Client: The target is 6,7-dimethyl-8-ribityllumazine synthase from Leuconostoc mesenteroides subsp. mesenteroides.

Target sequence: MIYKAKLIDQTNKKIAIVASKFNDLIVKQLISGAQESLEMHGIDESNIDIIWVPGALEIPMVAKRIAQVQKYDGIVTLGAVIKGDTDHYDLVINGVANGISQISLSTDVPIVFGVLTTDTLEQAQQRSGAKSGNKGAEVALSLLELINIFEQIKSI

Starting minibinder: MIEELEKIKKELFELITGDFSKEEYKRRLKKLAKELKRTVKKHPKAVKAINKIIELIAKFKIPAELQNLAFVLFIITNLELEKAYKKAAQ

Consultant: Every structure and change in binding discussed here is a computed prediction rather than a measurement.

Client: Is V72L+I75V, in the binder's fourth helix, going to bind the target worse?

Consultant: The starting design has no reliable placement on the target, so neither old residue has assignable contacts. No, predicted binding is about equal. The variant cannot be placed either, and the start remains the running best.

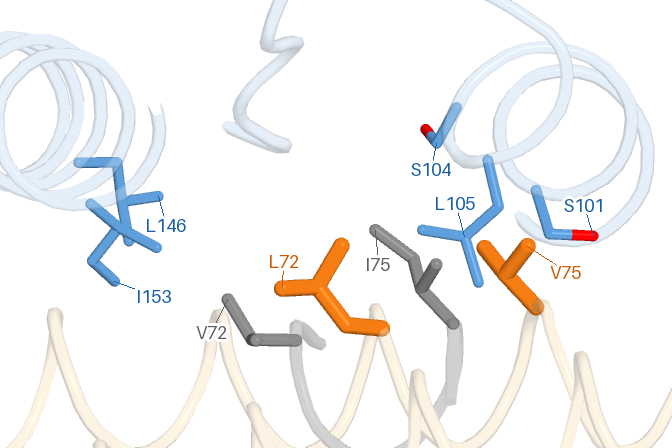
V72L+I75V near target S101, S104, L105, L146 and I153, with old side chains gray, new ones orange and target residues blue. The close-ups each come from a single predicted structure, whose polar contacts are dashed; the text counts only contacts that most of the models share.

Client: Binder I16 in helix 1 and N68 in helix 4 also lack assignable contacts. Does I16V+N68Q make the binder stick better?

Consultant: Yes, predicted binding improves, making this the running best. The binder now has a defined position, with V16 against target F113 and Q68 hydrogen-bonding to that residue's backbone. Glutamine's extra methylene may supply the necessary reach, though either mutation could be responsible.

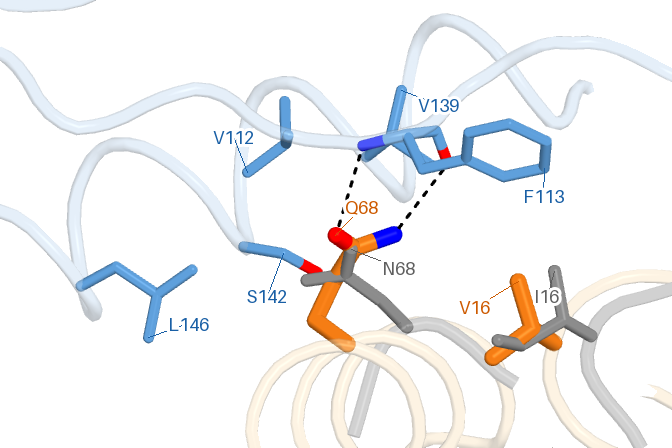
I16V+N68Q with target V112, F113, V139, S142 and L146.

Client: Tell me what F71L does to affinity. This helix 4 phenylalanine rests against target I100, S101 and F113.

Consultant: It lowers predicted affinity, and the binder's placement becomes uncertain. Leucine is hydrophobic too, but probably cannot fill this site as the broad aromatic ring does. F71 stays.

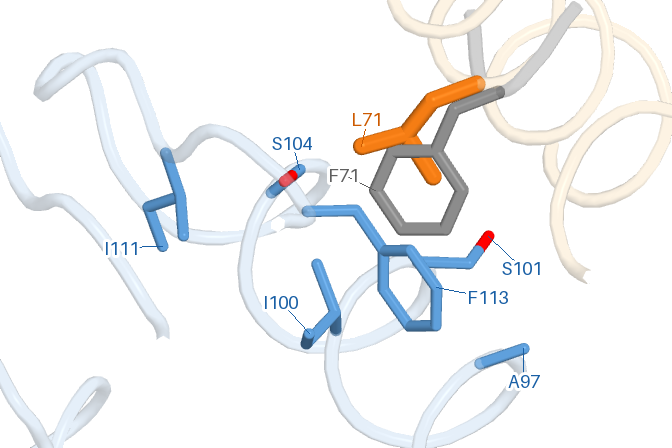
F71L with target A97, I100, S101, S104, I111 and F113.

Client: In helix 4, E65 sits near the similarly charged target E145, and I75 touches target S101, S104 and L105. Will E65Q+I75T bind worse?

Consultant: No, about equally in the prediction, so it is not kept. Q65 grazes target E138, L141 and S142, while T75 hydrogen-bonds to target S101 and still meets L105. Binder K52 gains a hydrogen bond to target Q152, binder K59 a salt bridge to target E145, and binder Q68 contact with target L146. Reduced repulsion may offset lost hydrophobic packing.

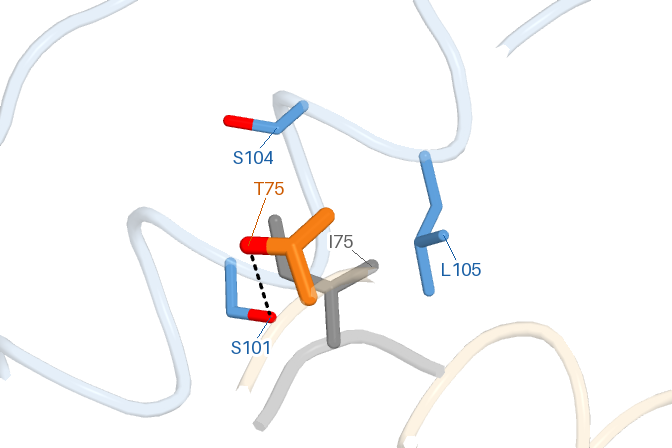
I75T with target S101, S104 and L105.

Client: Does A64H+F71M improve binding? In helix 4, A64 touches target E138, and F71 meets target I100, S101 and F113.

Consultant: No, predicted binding is far worse, with no dependable arrangement of the complex. Histidine may crowd a tight spot, and methionine may poorly replace a flat ring, but their effects cannot be separated.

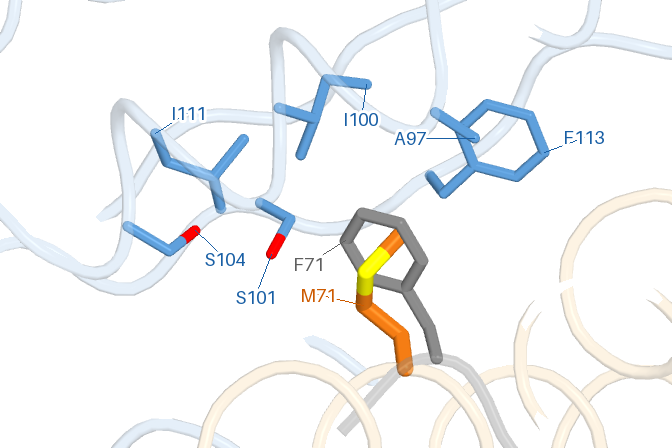
F71M with target A97, I100, S101, S104, I111 and F113.

Client: What does F13Y do to affinity? F13, in helix 1, lies against target I93, N94 and A97.

Consultant: It leaves predicted affinity roughly unchanged, so F13 stays. Y13 touches target N94 and hydrogen-bonds to its backbone, but loses the other two contacts. Binder K48, K59 and Q68 pick up target Q152, E145 and L146 respectively, while binder K9 loses its hydrogen bond to target N98. These exchanges seem to cancel.

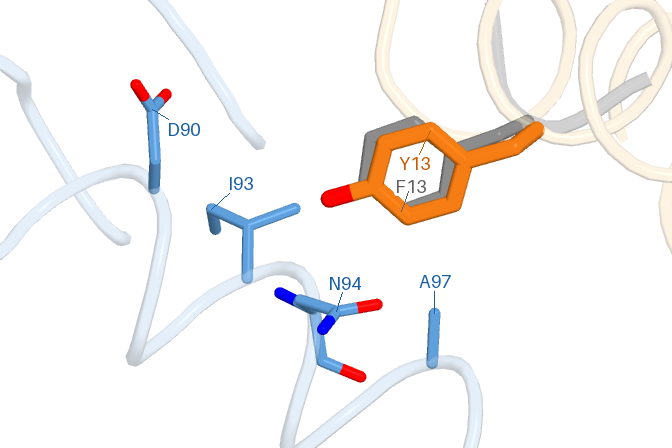
F13Y with target D90, I93, N94 and A97.

Client: T17 in helix 1 makes a backbone hydrogen bond with target T117, and A64 touches target E138. Is T17S+A64K going to bind worse?

Consultant: Yes, far worse by prediction, and the binder cannot be placed reliably. Lysine might seem a natural partner for target E138, but both variants that enlarge A64 fare badly. That suggests limited room, although each carries a second mutation.

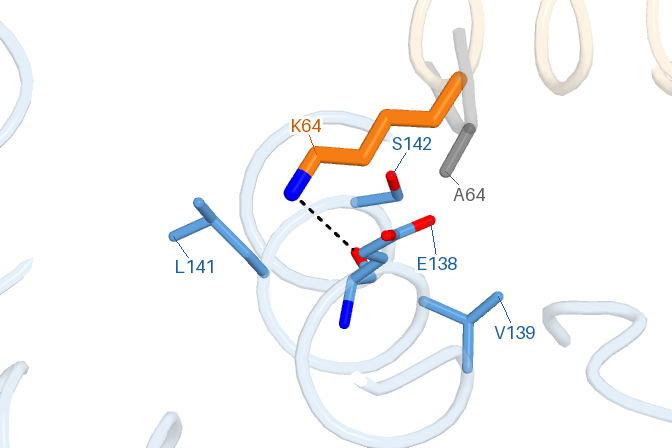
A64K with target E138, V139, L141 and S142.

Client: L56 in helix 3 touches target I149, while E82 in helix 4 has no consistent partner on the target. Does L56K+E82Q stick better?

Consultant: Yes, computed binding improves, and this becomes the running best. K56 still meets target I149, Q82 makes no lasting contact, and binder I76 gains target I156. Lysine may preserve packing through its hydrocarbon stem while bringing positive charge near target E145. Both mutations make the binder less negative, and neither can be credited alone.

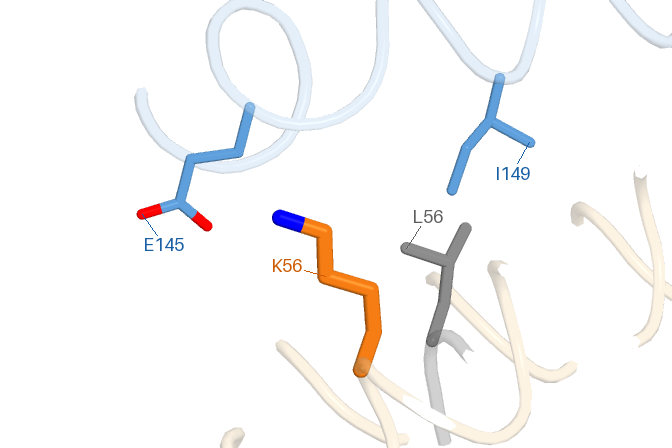
L56K with target E145 and I149.

Client: Tell me what K52S+V72L does to affinity. K52 in helix 3 touches target Q152, and V72 in helix 4 touches target F150.

Consultant: It raises predicted affinity greatly, giving a new running best. S52 meets target I149 and hydrogen-bonds to Q152. L72 reaches target L146, I149, F150 and I153, and binder L69 gains target L146. Leucine plausibly fills this hydrophobic patch better. However, V72L brings no gain alongside I75V in the starting design, so its value may depend on its surroundings, and S52 may contribute.

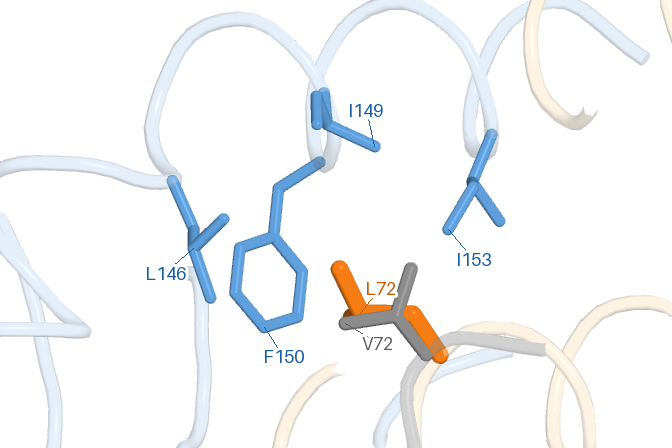
V72L with target L146, I149, F150 and I153.

Client: Along helix 4, L69 contacts target L146, and L79 contacts target L105 and I156. Will L69V+L79M bind worse?

Consultant: Yes, the prediction is far worse, with no trustworthy placement. Valine is shorter and less favorable in helices, and methionine is more flexible than leucine, so either could loosen the packing.

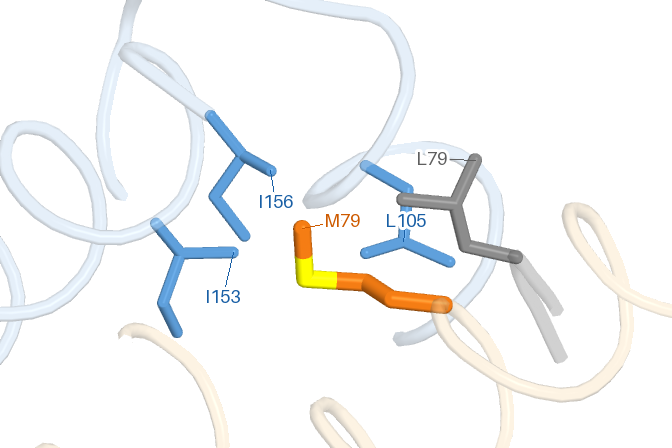
L79M with target L105, I153 and I156.

Client: A46 in helix 3 touches target I156. Binder Q68 lies against target V112, F113, V139 and S142, hydrogen-bonding to the F113 backbone. Does A46W+Q68V improve binding?

Consultant: No, modelled binding is much worse, and the binder's position is unresolved. Valine's side chain cannot make that hydrogen bond, and tryptophan may be too bulky for alanine's place. Either could explain the loss.

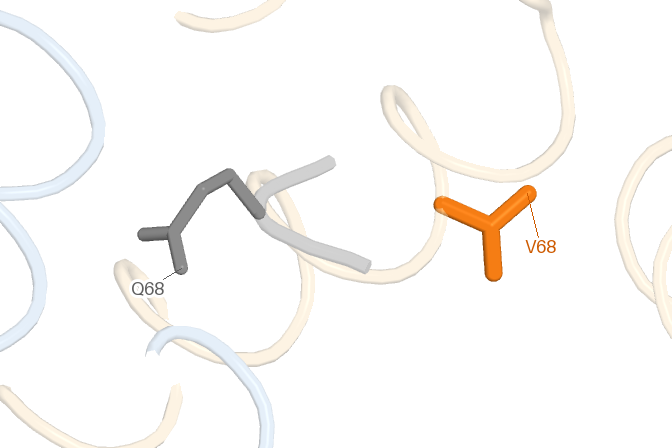
Q68V with the old binder laid onto the new pose and no target residue close enough to draw.

Client: What does E23K do to affinity? E23, in helix 2, makes no lasting target contact.

Consultant: Expected affinity stays about level, and the mutation is not kept. K23 also lacks a steady partner, probably because it lies outside the interface. Elsewhere, binder K48 gains target Q152 and binder K83 loses target I156.

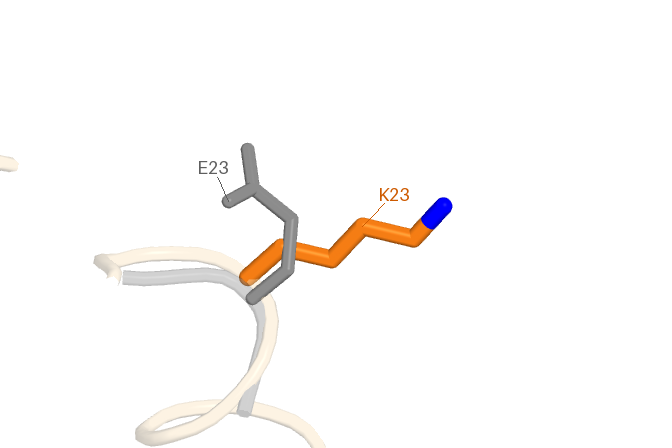
E23K with no target residue close enough to draw.

Client: A49 in helix 3 touches target Q152, and F74 in helix 4 lies over target N98 and S101. Is A49N+F74S going to bind worse?

Consultant: Yes, predicted binding falls sharply, and no clear docking remains. Serine gives up the ring's broad surface, while asparagine may crowd a close approach between helices. Their shares of the loss are unknown.

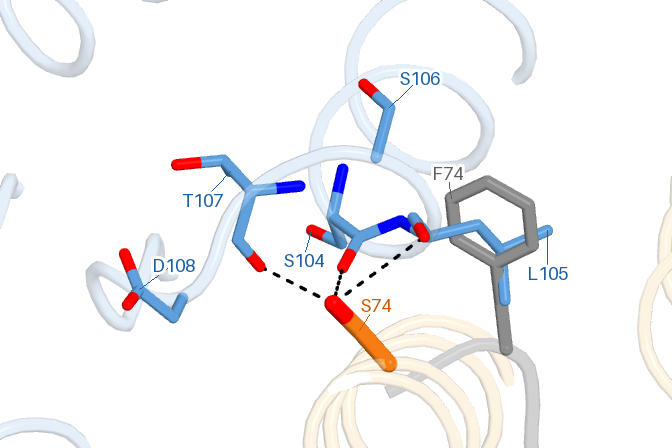
F74S with the old binder laid onto the new pose, beside target S104, L105, S106, T107 and D108.

Client: Does Q68W+F71L make the binder stick better? Both old residues touch target F113, with Q68 bonding to its backbone and F71 also meeting target I100 and S101.

Consultant: No, computed binding is far worse, and new contacts cannot be assigned. F71L is already unfavorable alone. The larger drop suggests that tryptophan adds harm, perhaps through crowding and loss of glutamine's hydrogen bond.

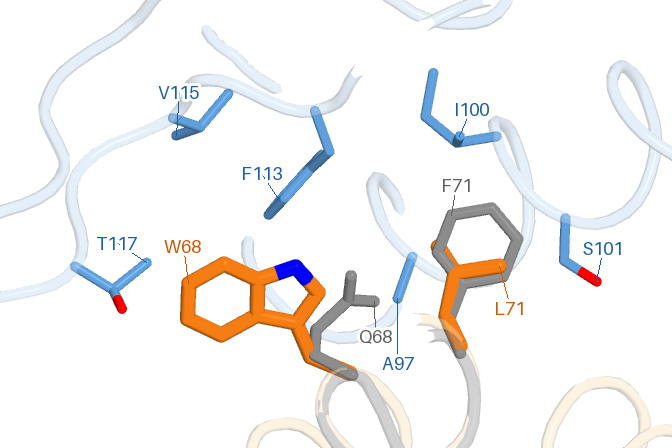
Q68W+F71L with the old binder laid onto the new pose, beside target A97, I100, S101, F113, V115 and T117.

Client: Tell me what L72F does to affinity. L72 sits among target L146, I149, F150 and I153.

Consultant: It lowers predicted affinity greatly. F72 retains only target L146, and the binder shifts. Binder K45 and A46 lose target I156, binder T17 trades target I93 for F113, and binder N78 gains a hydrogen bond to target N98. The rigid ring probably fits this patch poorly and displaces the surrounding interface.

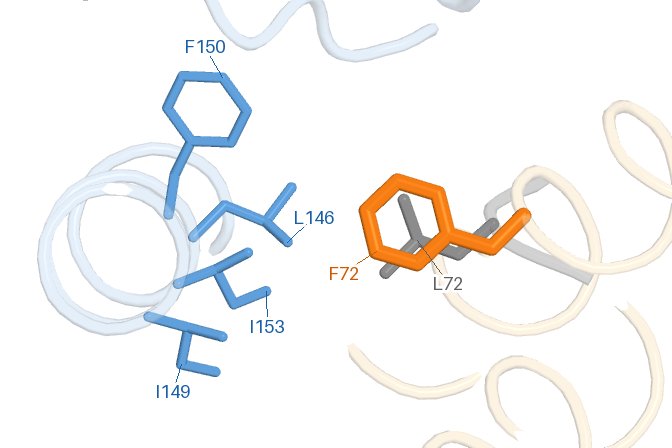
L72F with target L146, I149, F150 and I153.

Client: E80, in helix 4, only brushes target I156. Will E80M bind worse?

Consultant: No, it is predicted to bind better and becomes the running best. M80 likewise just grazes target I156, so the contacts do not explain the gain. Removing a negative charge near the target's hydrophobic C-terminal residue is one possible reason.

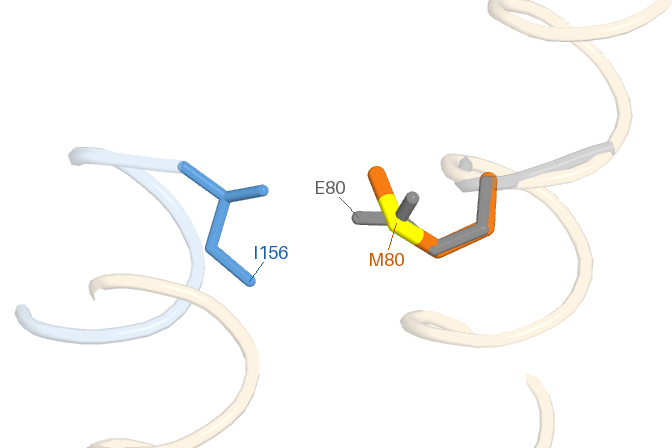
E80M with target I156.

Client: Does E65N+Q68Y improve binding? E65 remains near target E145, while Q68 touches target F113, V139 and S142 and keeps its backbone hydrogen bond to F113.

Consultant: No, predicted binding is far worse, without a credible placement. Tyrosine probably cannot reproduce glutamine's hydrogen-bond geometry. That fits the valine and tryptophan variants, though all three include another mutation.

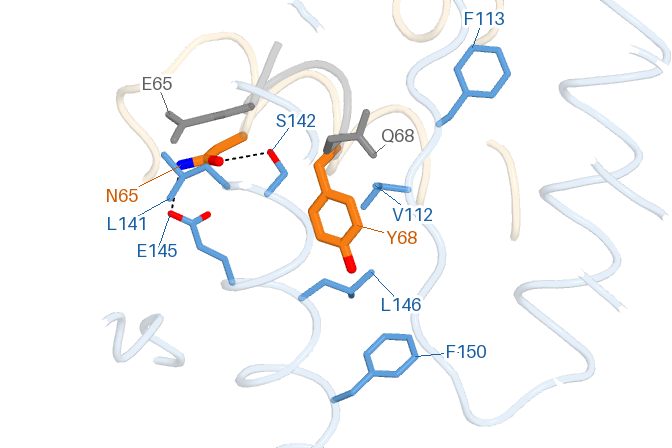
E65N+Q68Y with target V112, F113, L141, S142, E145, L146 and F150.

Client: Which design ranks highest overall?

Consultant: The one carrying I16V+K52S+L56K+N68Q+V72L+E80M+E82Q. It has a confidently modelled interface and is predicted to bind far better than the start.

Final sequence: MIEELEKIKKELFELVTGDFSKEEYKRRLKKLAKELKRTVKKHPKAVKAINSIIEKIAKFKIPAELQQLAFLLFIITNLMLQKAYKKAAQ

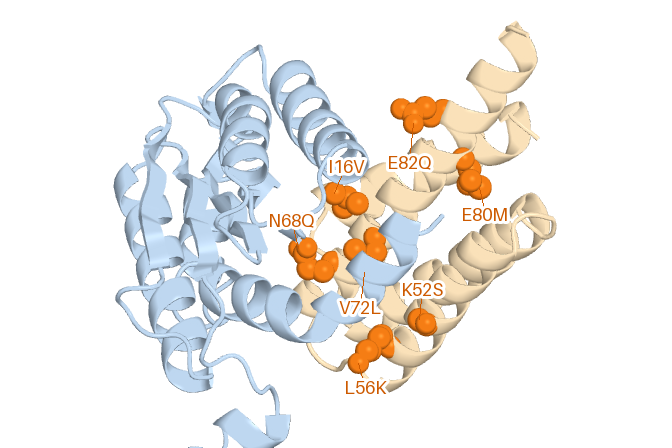
The whole final complex, with the target pale blue, the binder pale orange and side chains that differ from the start as orange spheres.

Client: What does this target want from a binder?

Consultant: The predictions favor a closely fitted, largely hydrophobic face on binder helix 4. Single mutations give the clearest evidence: phenylalanine is preferred to leucine at 71, beside target I100 and F113, yet leucine is preferred to phenylalanine at 72, against target L146, I149, F150 and I153. Shape appears to matter as well as hydrophobicity.

Paired mutations support glutamine at binder 68, reaching the target F113 backbone, and retaining binder L69, F74 and L79. On the flanks, binder F13, V16 and T17 cover target I93, F113 and T117, while binder S52 and K56 meet target I149. The favored design also has uncharged residues at 80 and 82.

The predictions argue against shrinking the hydrophobic anchors at binder 69, 71 and 74, placing phenylalanine at 72, or replacing Q68 with a hydrophobic or aromatic residue. More tentatively, since none is changed alone, they favor keeping binder 46, 49 and 64 as small as alanine.